User: What surface does this 86-residue minibinder cover on its target, a YbjN domain-containing protein from Caulobacteraceae?

Target: MKSCLLAATLAVLSLSANSALAAEPHKDGMTVKEIQSWLMESGYKAEIEKGDSGEYIRSSSDGVSFEVYPNDCRKDRCASVQLVAAFDLDVKMTADKANAWNSEKRYVDCYIDDEGDPWFTYDINVSPGGTRAALDDDFGVWLSFLPDIKAHIGW

Starting binder: DDEDDEEEAAVIEDVRAQVEGMAVGEERAVVFEVRDAIRKEVSRAARAWLRANGFQVILSRNPGILIPGESPELRRYVVTARPIRK

Backbone model:
């Protein structure tokens, strides 16, 4: 009888709810708890740990453990996130090998510390104007480099 | 030097105990306390022991914190260990 009208009414209500969710970017950044929830909702381990500069998150994928650092924080809300994978190697990496990575790879940077161990980093801005979709995409980029990271260090 | 060597050996023994029984596919935060004055040497030795004993070692950007209020000369260190042989 009036099934089309009911369907149209439900569609309008659904659009209103979806519009409200989509209209909220990461206001003033993310807390460590919000970053943890995002990783867990995405299906990844997210253990909060304490360090010298505050809390960070331990995660892993593809046999690679990595850390997620909130940065540029005002109180508990942080405007950026850095993904970090660092490896303690028996055979240390040369500056030339780190530079080879940087000259061939986009997005993820490689540097060596004062002991010659390699550090791979990727910085993500989450405020102002960040969205969950943008954060998910940046994380996907990071994950896509994990096999290359393993190959570059001989893991 | 002898006292430093004894502290280093104690930390390495603590690290060994923490990773005992780990299976391939597991990973574990390994936590140890060390005097700030010898922190680099002890951390390096503990990490070298882990690598020599079949563990991949993942470094942390924030590996240590000063333990507040009780002993400002001590640092708490965290690394991640993953067994690599079955």
């Amino acid at each position: 009888m009036k099934s089309c009208l009911l369907a149209a009414t439900l569609a309008v209500l659904s659009l209103s709810a979806n519009s409200a969710l989509a209209a909220e970017p990461h206001k003033d950044g993310m807390t460590v708890k919000e970053i943890q929830s995002w990783l867990m909702e995405s299906g990844y381990k997210a253990e909060i740990e304490k360090g010298d500069s505050g809390e960070y998150i331990r995660s892993s994928s593809d046999g690679v453990s990595f850390e997620v650092y909130p940065n540029d924080c005002r109180k508990d809300r942080c405007a950026s996130v850095q993904l970090v994978a660092a490896f303690d190697l028996d055979v240390k990496m040369t500056a030339d090998k780190a530079n080879a990575w940087n000259s061939e790879k986009r997005y993820v940077d490689c540097y060596i510390d004062d002991e010659g161990d390699p550090w791979f980093t990727y910085d993500i801005n989450v405020s102002p104007g960040g969205t969950r979709a943008a954060l998910d995409d940046d994380f996907g980029v990071w994950l896509s480099f994990l096999p290359d990271i393993k190959a570059h260090i001989g893991w | 030097d002898d006292e430093d060597d004894e502290e280093e050996a104690a930390v390495i023994e603590d690290v060994r105990a923490q990773v005992e029984g780990m299976a391939v596919g597991e990973e574990r935060a390994v936590v140890f306390e060390v005097r700030d004055a010898i922190r680099k040497e002890v951390s390096r030795a503990a990490r070298a022991w882990l690598r020599a004993n079949g563990f991949q070692v993942i470094l942390s950007r924030n590996p240590g914190i000063l333990i507040p209020g009780e002993s400002p000369e001590l640092r708490r260190y965290v690394v991640t260990a993953r067994p690599i042989r079955k």

Advisor: It covers a set of strands bearing the target's aromatic Tyr69, Phe87 and Trp119, and reaches acidic residues including Asp52, Asp88 and Glu115. All structures and outcomes here are computed predictions, untested by experiment. Each variant mutates the binder and is compared with the parent sequence, meaning the best design so far.

User: Does Gln56 to Leu with Arg61 to Pro improve affinity? Gln56, in strand 2, rests on target Trp155. Arg61, in the following loop, lies against target Tyr69 and Trp119 and hydrogen-bonds to Gln82 and Tyr111.

Advisor: No, predicted affinity is far poorer. Leu56 still meets Trp155. Pro61 keeps the aromatic contacts but loses arginine's hydrogen bonds, including those from its backbone to target Glu67 and Tyr69, a likely cause.

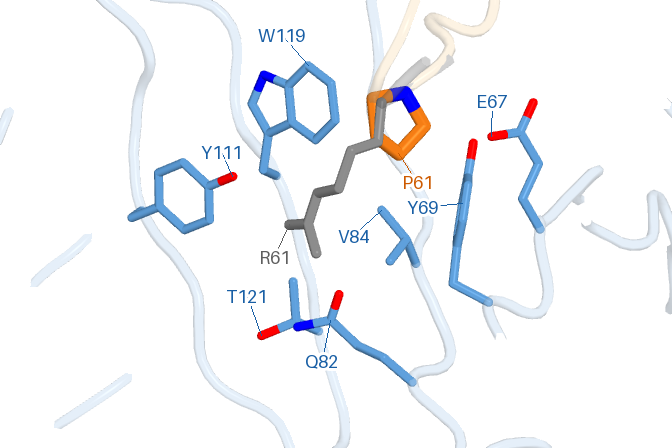
Arg61 to Pro, with the old side chain gray, the new one orange, and target residues including Glu67, Tyr69 and Trp119 blue. Throughout, dashed lines are the polar contacts of just the one model drawn; some don't hold up in repeat predictions, and the text doesn't count them.

User: I'm thinking about Ser60 to Ile, Arg61 to Gln and Ile65 to Arg. Loop residue Ser60 hydrogen-bonds to target Tyr56, Glu67 and Tyr69, and Ile65, in strand 3, touches target Gly51 and Asp52. Worth it?

Advisor: Probably not; binding is predicted to fall sharply. Ile60 touches the target without hydrogen bonding, Gln61 misses Gln82 and Tyr111, and Arg65 loses a backbone bond to Asp52. The thinner polar network may be responsible.

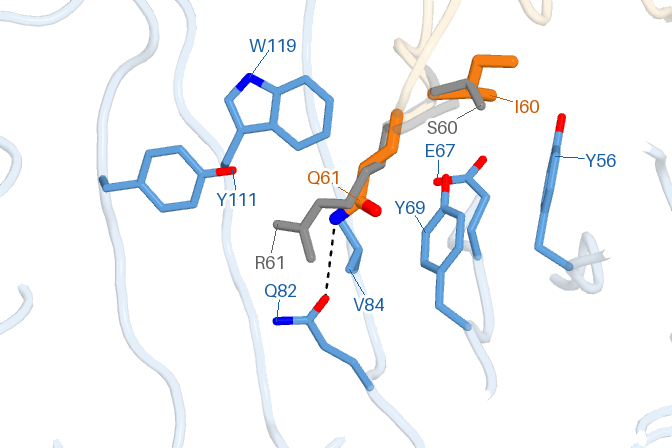
Arg61 to Gln and Ser60 to Ile, with target Tyr56, Glu67 and Tyr69.

User: Imagine only Gln56 to Leu and Leu59 to Tyr. Leu59, in strand 2, pairs its backbone with target Ala86 and nestles against Phe87, Asp88, Asp117 and Trp119. How would affinity compare?

Advisor: Predicted affinity is much lower, and no reliable bound arrangement emerges. Tyrosine may be too bulky for leucine's place, though neither mutation is isolated.

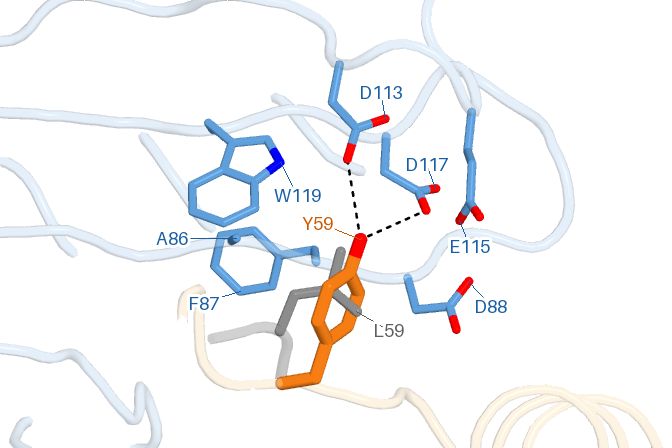
Leu59 to Tyr, with target Ala86, Phe87 and Trp119.

User: Does Glu27 to Gly with Leu59 to Ala give better affinity? Glu27, in a loop, forms a salt bridge with target Lys45 and hydrogen bonds with the target's Ser60 and Ser65.

Advisor: No, far poorer affinity is expected, and the binder's placement is uncertain. Both mutations trim side chains, plausibly sacrificing polar and hydrophobic contacts together.

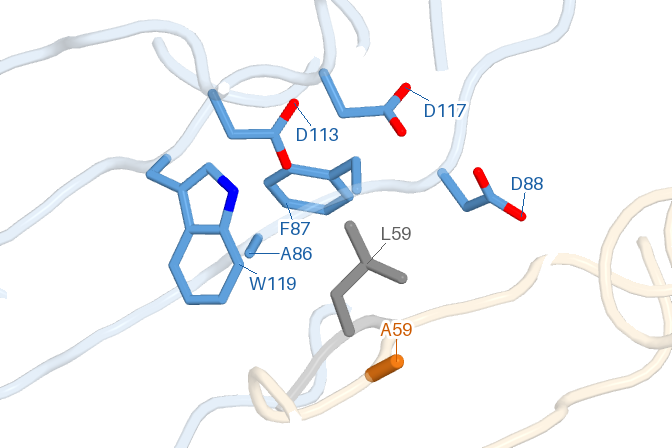
Leu59 to Ala, overlaid on the parent's pose, with target Ala86, Phe87 and Trp119.

User: Is Arg51 to Asn with Arg61 to Leu worth trying? Arg51, on helix 2, forms salt bridges with target Asp88 and Asp90.

Advisor: Probably not; binding is predicted to fall. Asn51 hydrogen-bonds to Asp88 but makes no salt bridge. Leu61 retains the backbone bonds and aromatic contacts, yet cannot bond to target Gln82 or Tyr111. Either loss could matter.

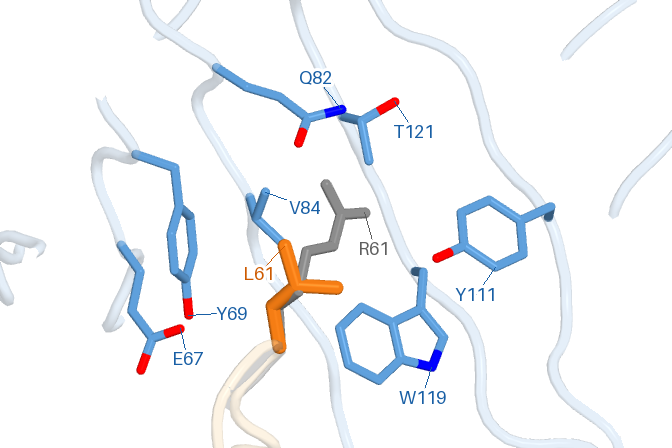
Arg61 to Leu, with target Tyr69, Gln82, Tyr111 and Trp119.

User: Suppose a variant has Glu27 to Arg, Ser60 to Thr and Leu66 to His. Leu66, in strand 3, only grazes target Asp52. How does it compare?

Advisor: Its modelled affinity is much lower, with no dependable pose to inspect. Repulsion between Arg27 and target Lys45 is one possibility.

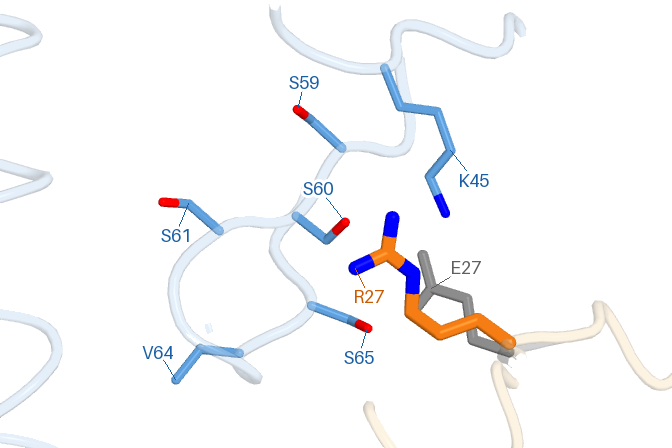
Glu27 to Arg, overlaid on the parent's pose, with target Lys45, Ser60 and Ser65.

User: Do Arg28 to Pro, Arg47 to Met and Arg51 to His raise affinity? Loop residue Arg28 has no lasting target contact, while Arg47, on helix 2, pairs with target Asp88 and Glu115.

Advisor: No, computed affinity is far poorer, and the binding geometry is unresolved. Removing positive charges that face an acidic patch probably hurts, and proline might also distort the loop.

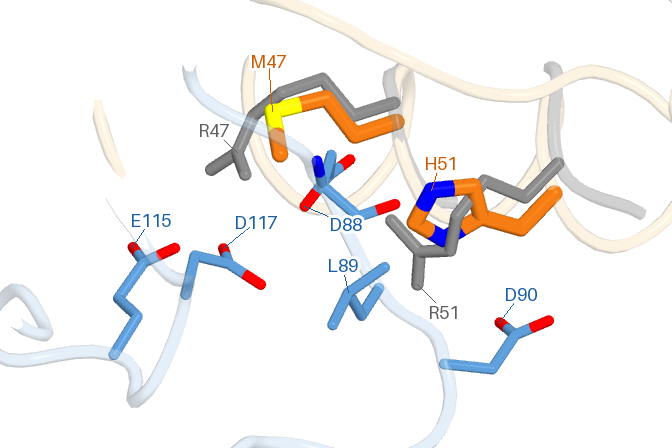
Arg47 to Met and Arg51 to His, overlaid on the parent's pose, with target Asp88, Asp90 and Glu115.

User: How about Arg47 to Tyr and Arg51 to Asp at that acidic patch, plus Ser60 to Tyr beside target Glu67? Worthwhile?

Advisor: Probably not; a steep drop in binding is predicted. No trustworthy complex is available to explain it, but Asp51 could repel the target's aspartates, and Tyr60 could crowd serine's site.

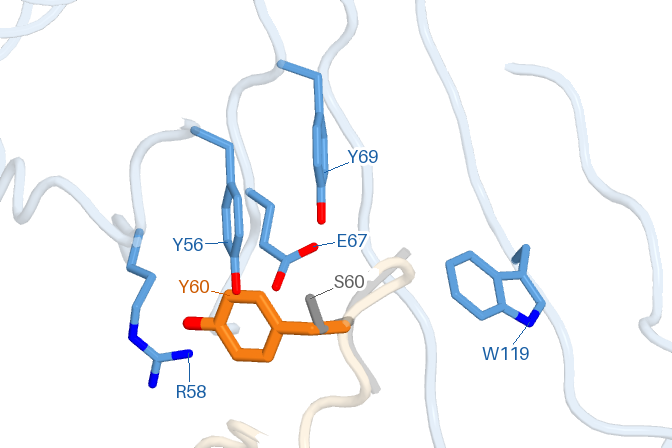
Ser60 to Tyr, overlaid on the parent's pose, with target Tyr56, Glu67 and Tyr69.

User: Picture Ile58 to Tyr, Leu59 to Ser and Ser60 to Tyr. Ile58, in strand 2, sits against target Ser65 and Trp155. Where would affinity stand?

Advisor: Far below that of the parent sequence, by prediction. Tyr58 touches target Val64, Phe87 and Trp155, but Ser59 keeps only the backbone pairing with Ala86. Tyr60 leans on Ala86 without serine's hydrogen bonds. The new aromatic contacts apparently cannot make up for those losses.

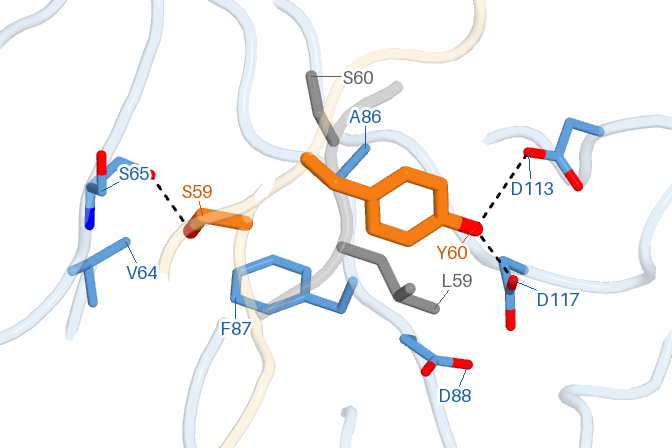
Leu59 to Ser and Ser60 to Tyr, with the parent overlaid on the new pose near target Ala86 and Phe87.

User: Does Leu59 to Phe, beside target Trp119, with Leu66 to Asp, near target Asp52, improve affinity?

Advisor: No, predicted affinity is far poorer, with no convincing placement. Hydrophobicity alone may not suffice at position 59, although putting Asp66 near another acid could also contribute.

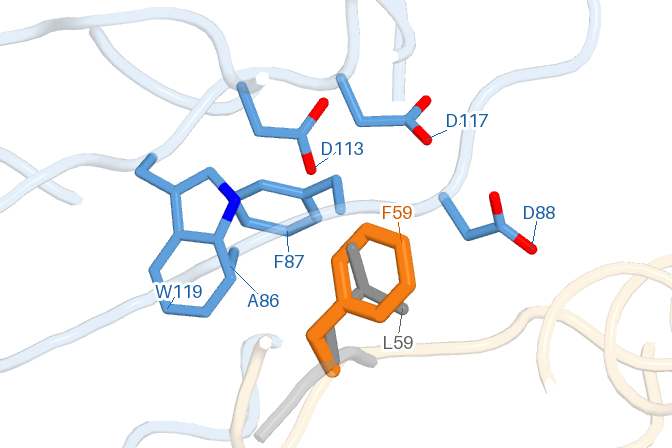
Leu59 to Phe, with target Ala86, Phe87 and Trp119.

User: I'm considering Leu59 to Pro and Ser60 to Ile, where the binder hydrogen-bonds to target Ala86 and Glu67. Worth it?

Advisor: Probably not; binding is expected to weaken greatly, and the pose is uncertain. Proline lacks the backbone NH used in strand pairing and isoleucine lacks a hydroxyl, so both could break hydrogen bonds.

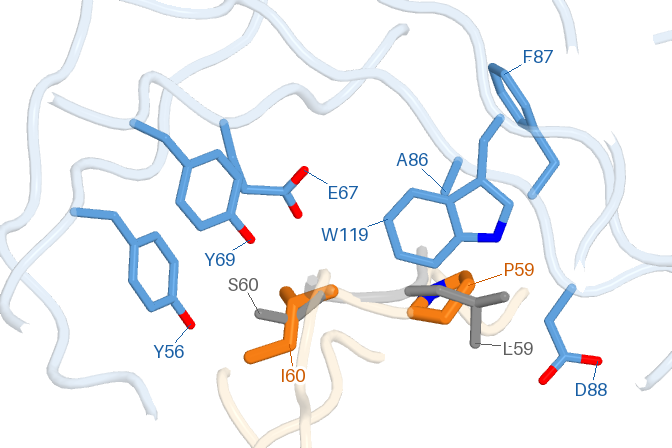
Leu59 to Pro and Ser60 to Ile, with target Glu67, Tyr69 and Ala86.

User: Imagine Ala29 to Ser, Arg47 to Leu and Arg61 to Val. Ala29, in a loop, just brushes target Arg58. How would affinity compare?

Advisor: It is predicted to be much lower. The new contacts cannot be read reliably, but losing Arg47's salt bridges along with Arg61's side-chain hydrogen bonds is a reasonable explanation.

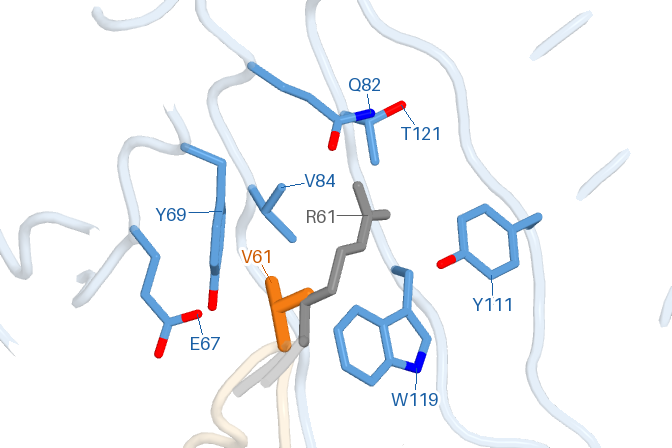
Arg61 to Val, with target Tyr69, Gln82 and Tyr111.

User: Does Gln56 to Asn, beside target Trp155, with Gly64 to Ser give better affinity? Gly64, in strand 3, has only marginal contact with target Asp52.

Advisor: Yes, better affinity is predicted, and this variant becomes the parent sequence. Asn56 still touches Trp155. Ser64 forms a backbone hydrogen bond with Asp52 as Ile65 loses its own. Binder Asn62 gains bonds to the backbone of target Asp52 and Ser53, and binder Glu27 gains a salt bridge with target Arg58. A closer fit to the Asp52 loop may explain the gain, though neither mutation can be credited alone.

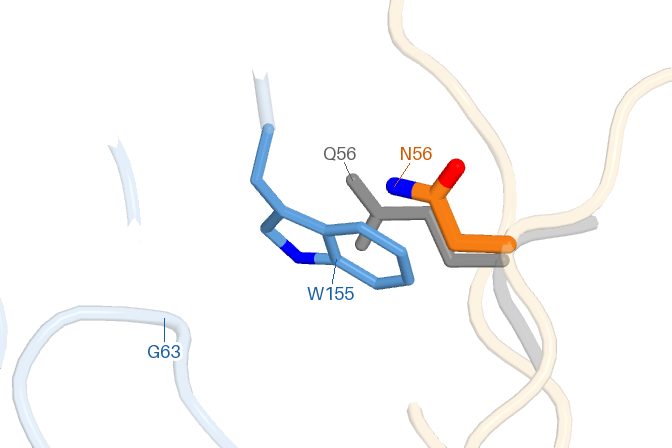
Gln56 to Asn, with target Gly63 and Trp155.

User: Are Asn56 to Tyr and Asn62 to Thr worth making? Loop residue Asn62 hydrogen-bonds to the target backbone from Asp52 to Gly54 and touches target Tyr56 and Tyr69.

Advisor: Probably not; predicted binding falls. The new tyrosine stays against target Trp155. Thr62 bonds to both target tyrosines but not to the loop backbone, and Ser64's bond to Asp52 disappears. That suggests a looser hold on the loop.

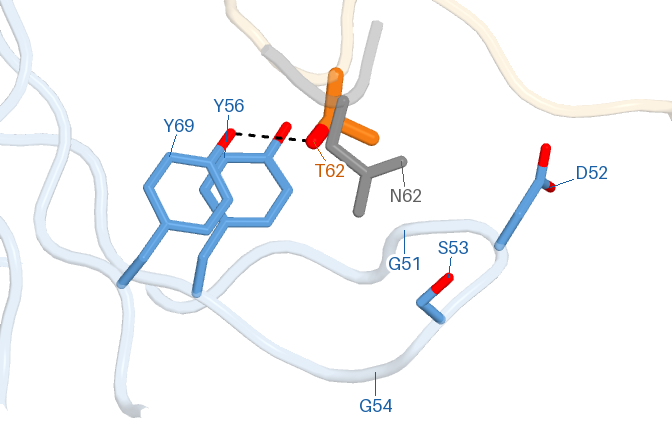
Asn62 to Thr, with target Asp52, Ser53, Gly54 and Tyr69.

User: Suppose Ala29 to Leu, Asn56 to Leu and Arg61 to Glu, facing target Arg58, Trp155 and Tyr69 respectively. What happens to affinity?

Advisor: Computed affinity is much lower. Leu29 scarcely reaches the target, and Leu56 keeps its Trp155 contact. Glu61 loses the bonds to target Glu67, Gln82 and Tyr111, and its negative charge probably suits Glu67's neighborhood poorly.

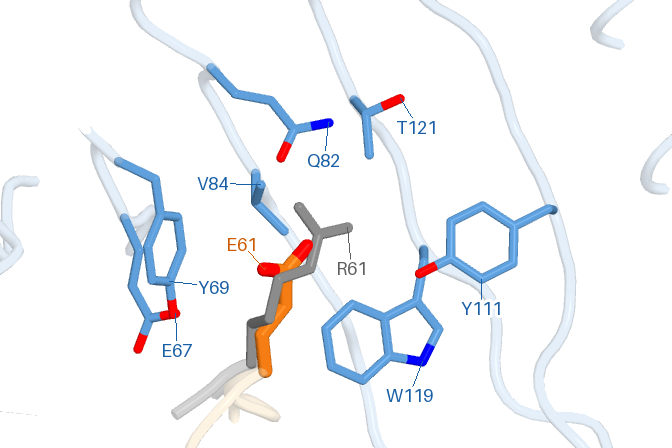
Arg61 to Glu, with target Glu67, Gln82 and Tyr111.

User: Does Glu27 to Ser with Leu59 to Asn improve affinity? Glu27 now pairs with target Lys45 and Arg58, and Leu59 retains its original contacts.

Advisor: No, far poorer affinity is predicted, without a well-defined complex. Serine cannot form those salt bridges, and polar asparagine is probably a poor substitute against target Phe87 and Trp119.

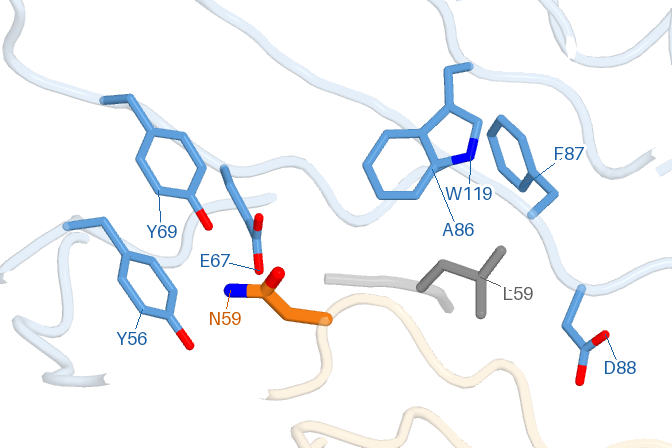
Leu59 to Asn, overlaid on the parent's pose, with target Ala86, Phe87 and Trp119.

User: What about Arg51 to Glu, Leu59 to Asn and Arg76 to Pro? Arg76, in strand 4, forms a salt bridge with target Glu49. Worth a try?

Advisor: Probably not; modelled binding drops steeply, and no clear pose emerges. Reversed charge near target Asp88, lost hydrophobic contact and proline within a strand could each contribute.

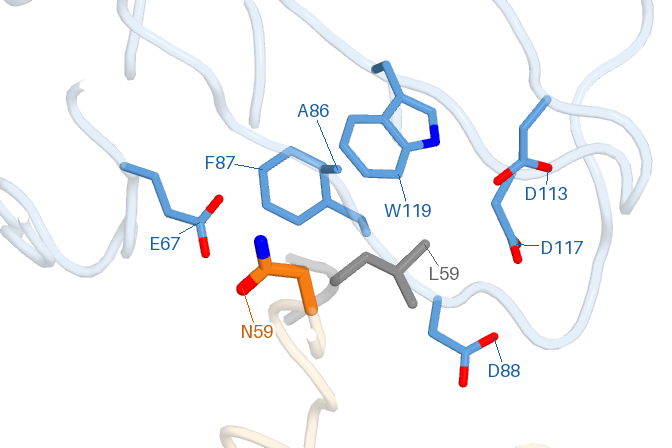
Leu59 to Asn, overlaid on the parent's pose, with target Phe87, Asp88 and Asp117.

User: Imagine Arg39 to Trp in helix 2, Leu74 to Glu in a loop and Tyr77 to Arg in strand 4. None of the old residues consistently touches the target. How would affinity compare?

Advisor: Predicted affinity is higher, so these mutations are kept. Trp39 and Glu74 make no stable target contact, while Arg77 forms a salt bridge with target Asp52. Binder Arg82 gains one with target Glu49, despite nearing the like-charged Arg58, and binder Glu27 loses its salt bridges. The new charge pairs may explain the gain, but no mutation is isolated.

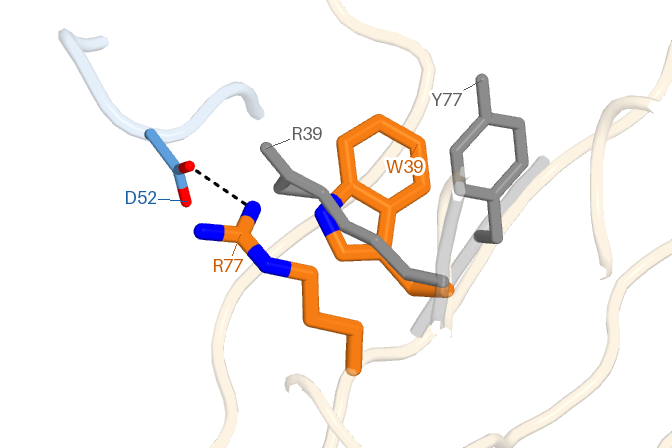
Tyr77 to Arg and Arg39 to Trp, with target Asp52 and the parent overlaid on the new pose.

User: Which design is best overall?

Advisor: That variant, which is predicted to bind far better than the start. It carries Arg39 to Trp, Gln56 to Asn, Gly64 to Ser, Leu74 to Glu and Tyr77 to Arg.

Final binder: DDEDDEEEAAVIEDVRAQVEGMAVGEERAVVFEVRDAIWKEVSRAARAWLRANGFNVILSRNPSILIPGESPEERRRVVTARPIRK

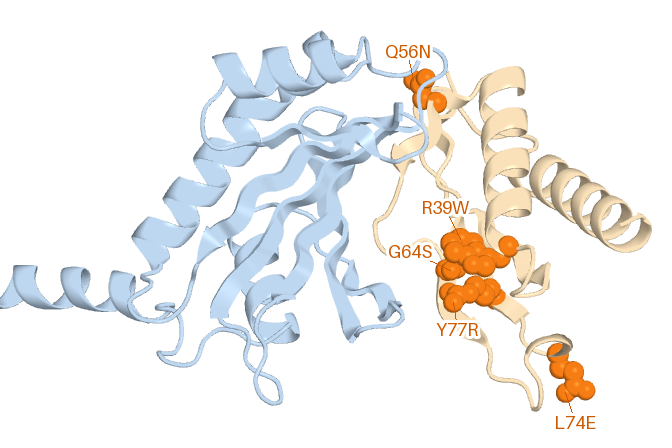
The final complex, with the target pale blue, the binder pale orange and side chains that differ from the start as orange spheres.

User: So what does this target want from a binder?

Advisor: The predictions favor a strand whose Val57 and Leu59 pair with the backbone of target Asp88 and Ala86, setting leucine against Phe87 and Trp119. In the binder's next loop they favor a small hydrogen-bonding Ser60, an Arg61 long enough to cross the aromatics and reach target Gln82 and Tyr111, and an Asn62 that bonds to the Asp52 loop. Around this core, binder arginines 44, 47, 51, 77 and 82 meet the target's acids.

Because mutations always come in groups, single-position preferences are inferences. Still, the predictions argue against aromatic, small, polar or proline replacements for Leu59, larger residues at 60, replacing Arg61, and removing helix 2's positive charges opposite target Asp88. They favor keeping that core and adding polar contacts at its edge, around target Asp52.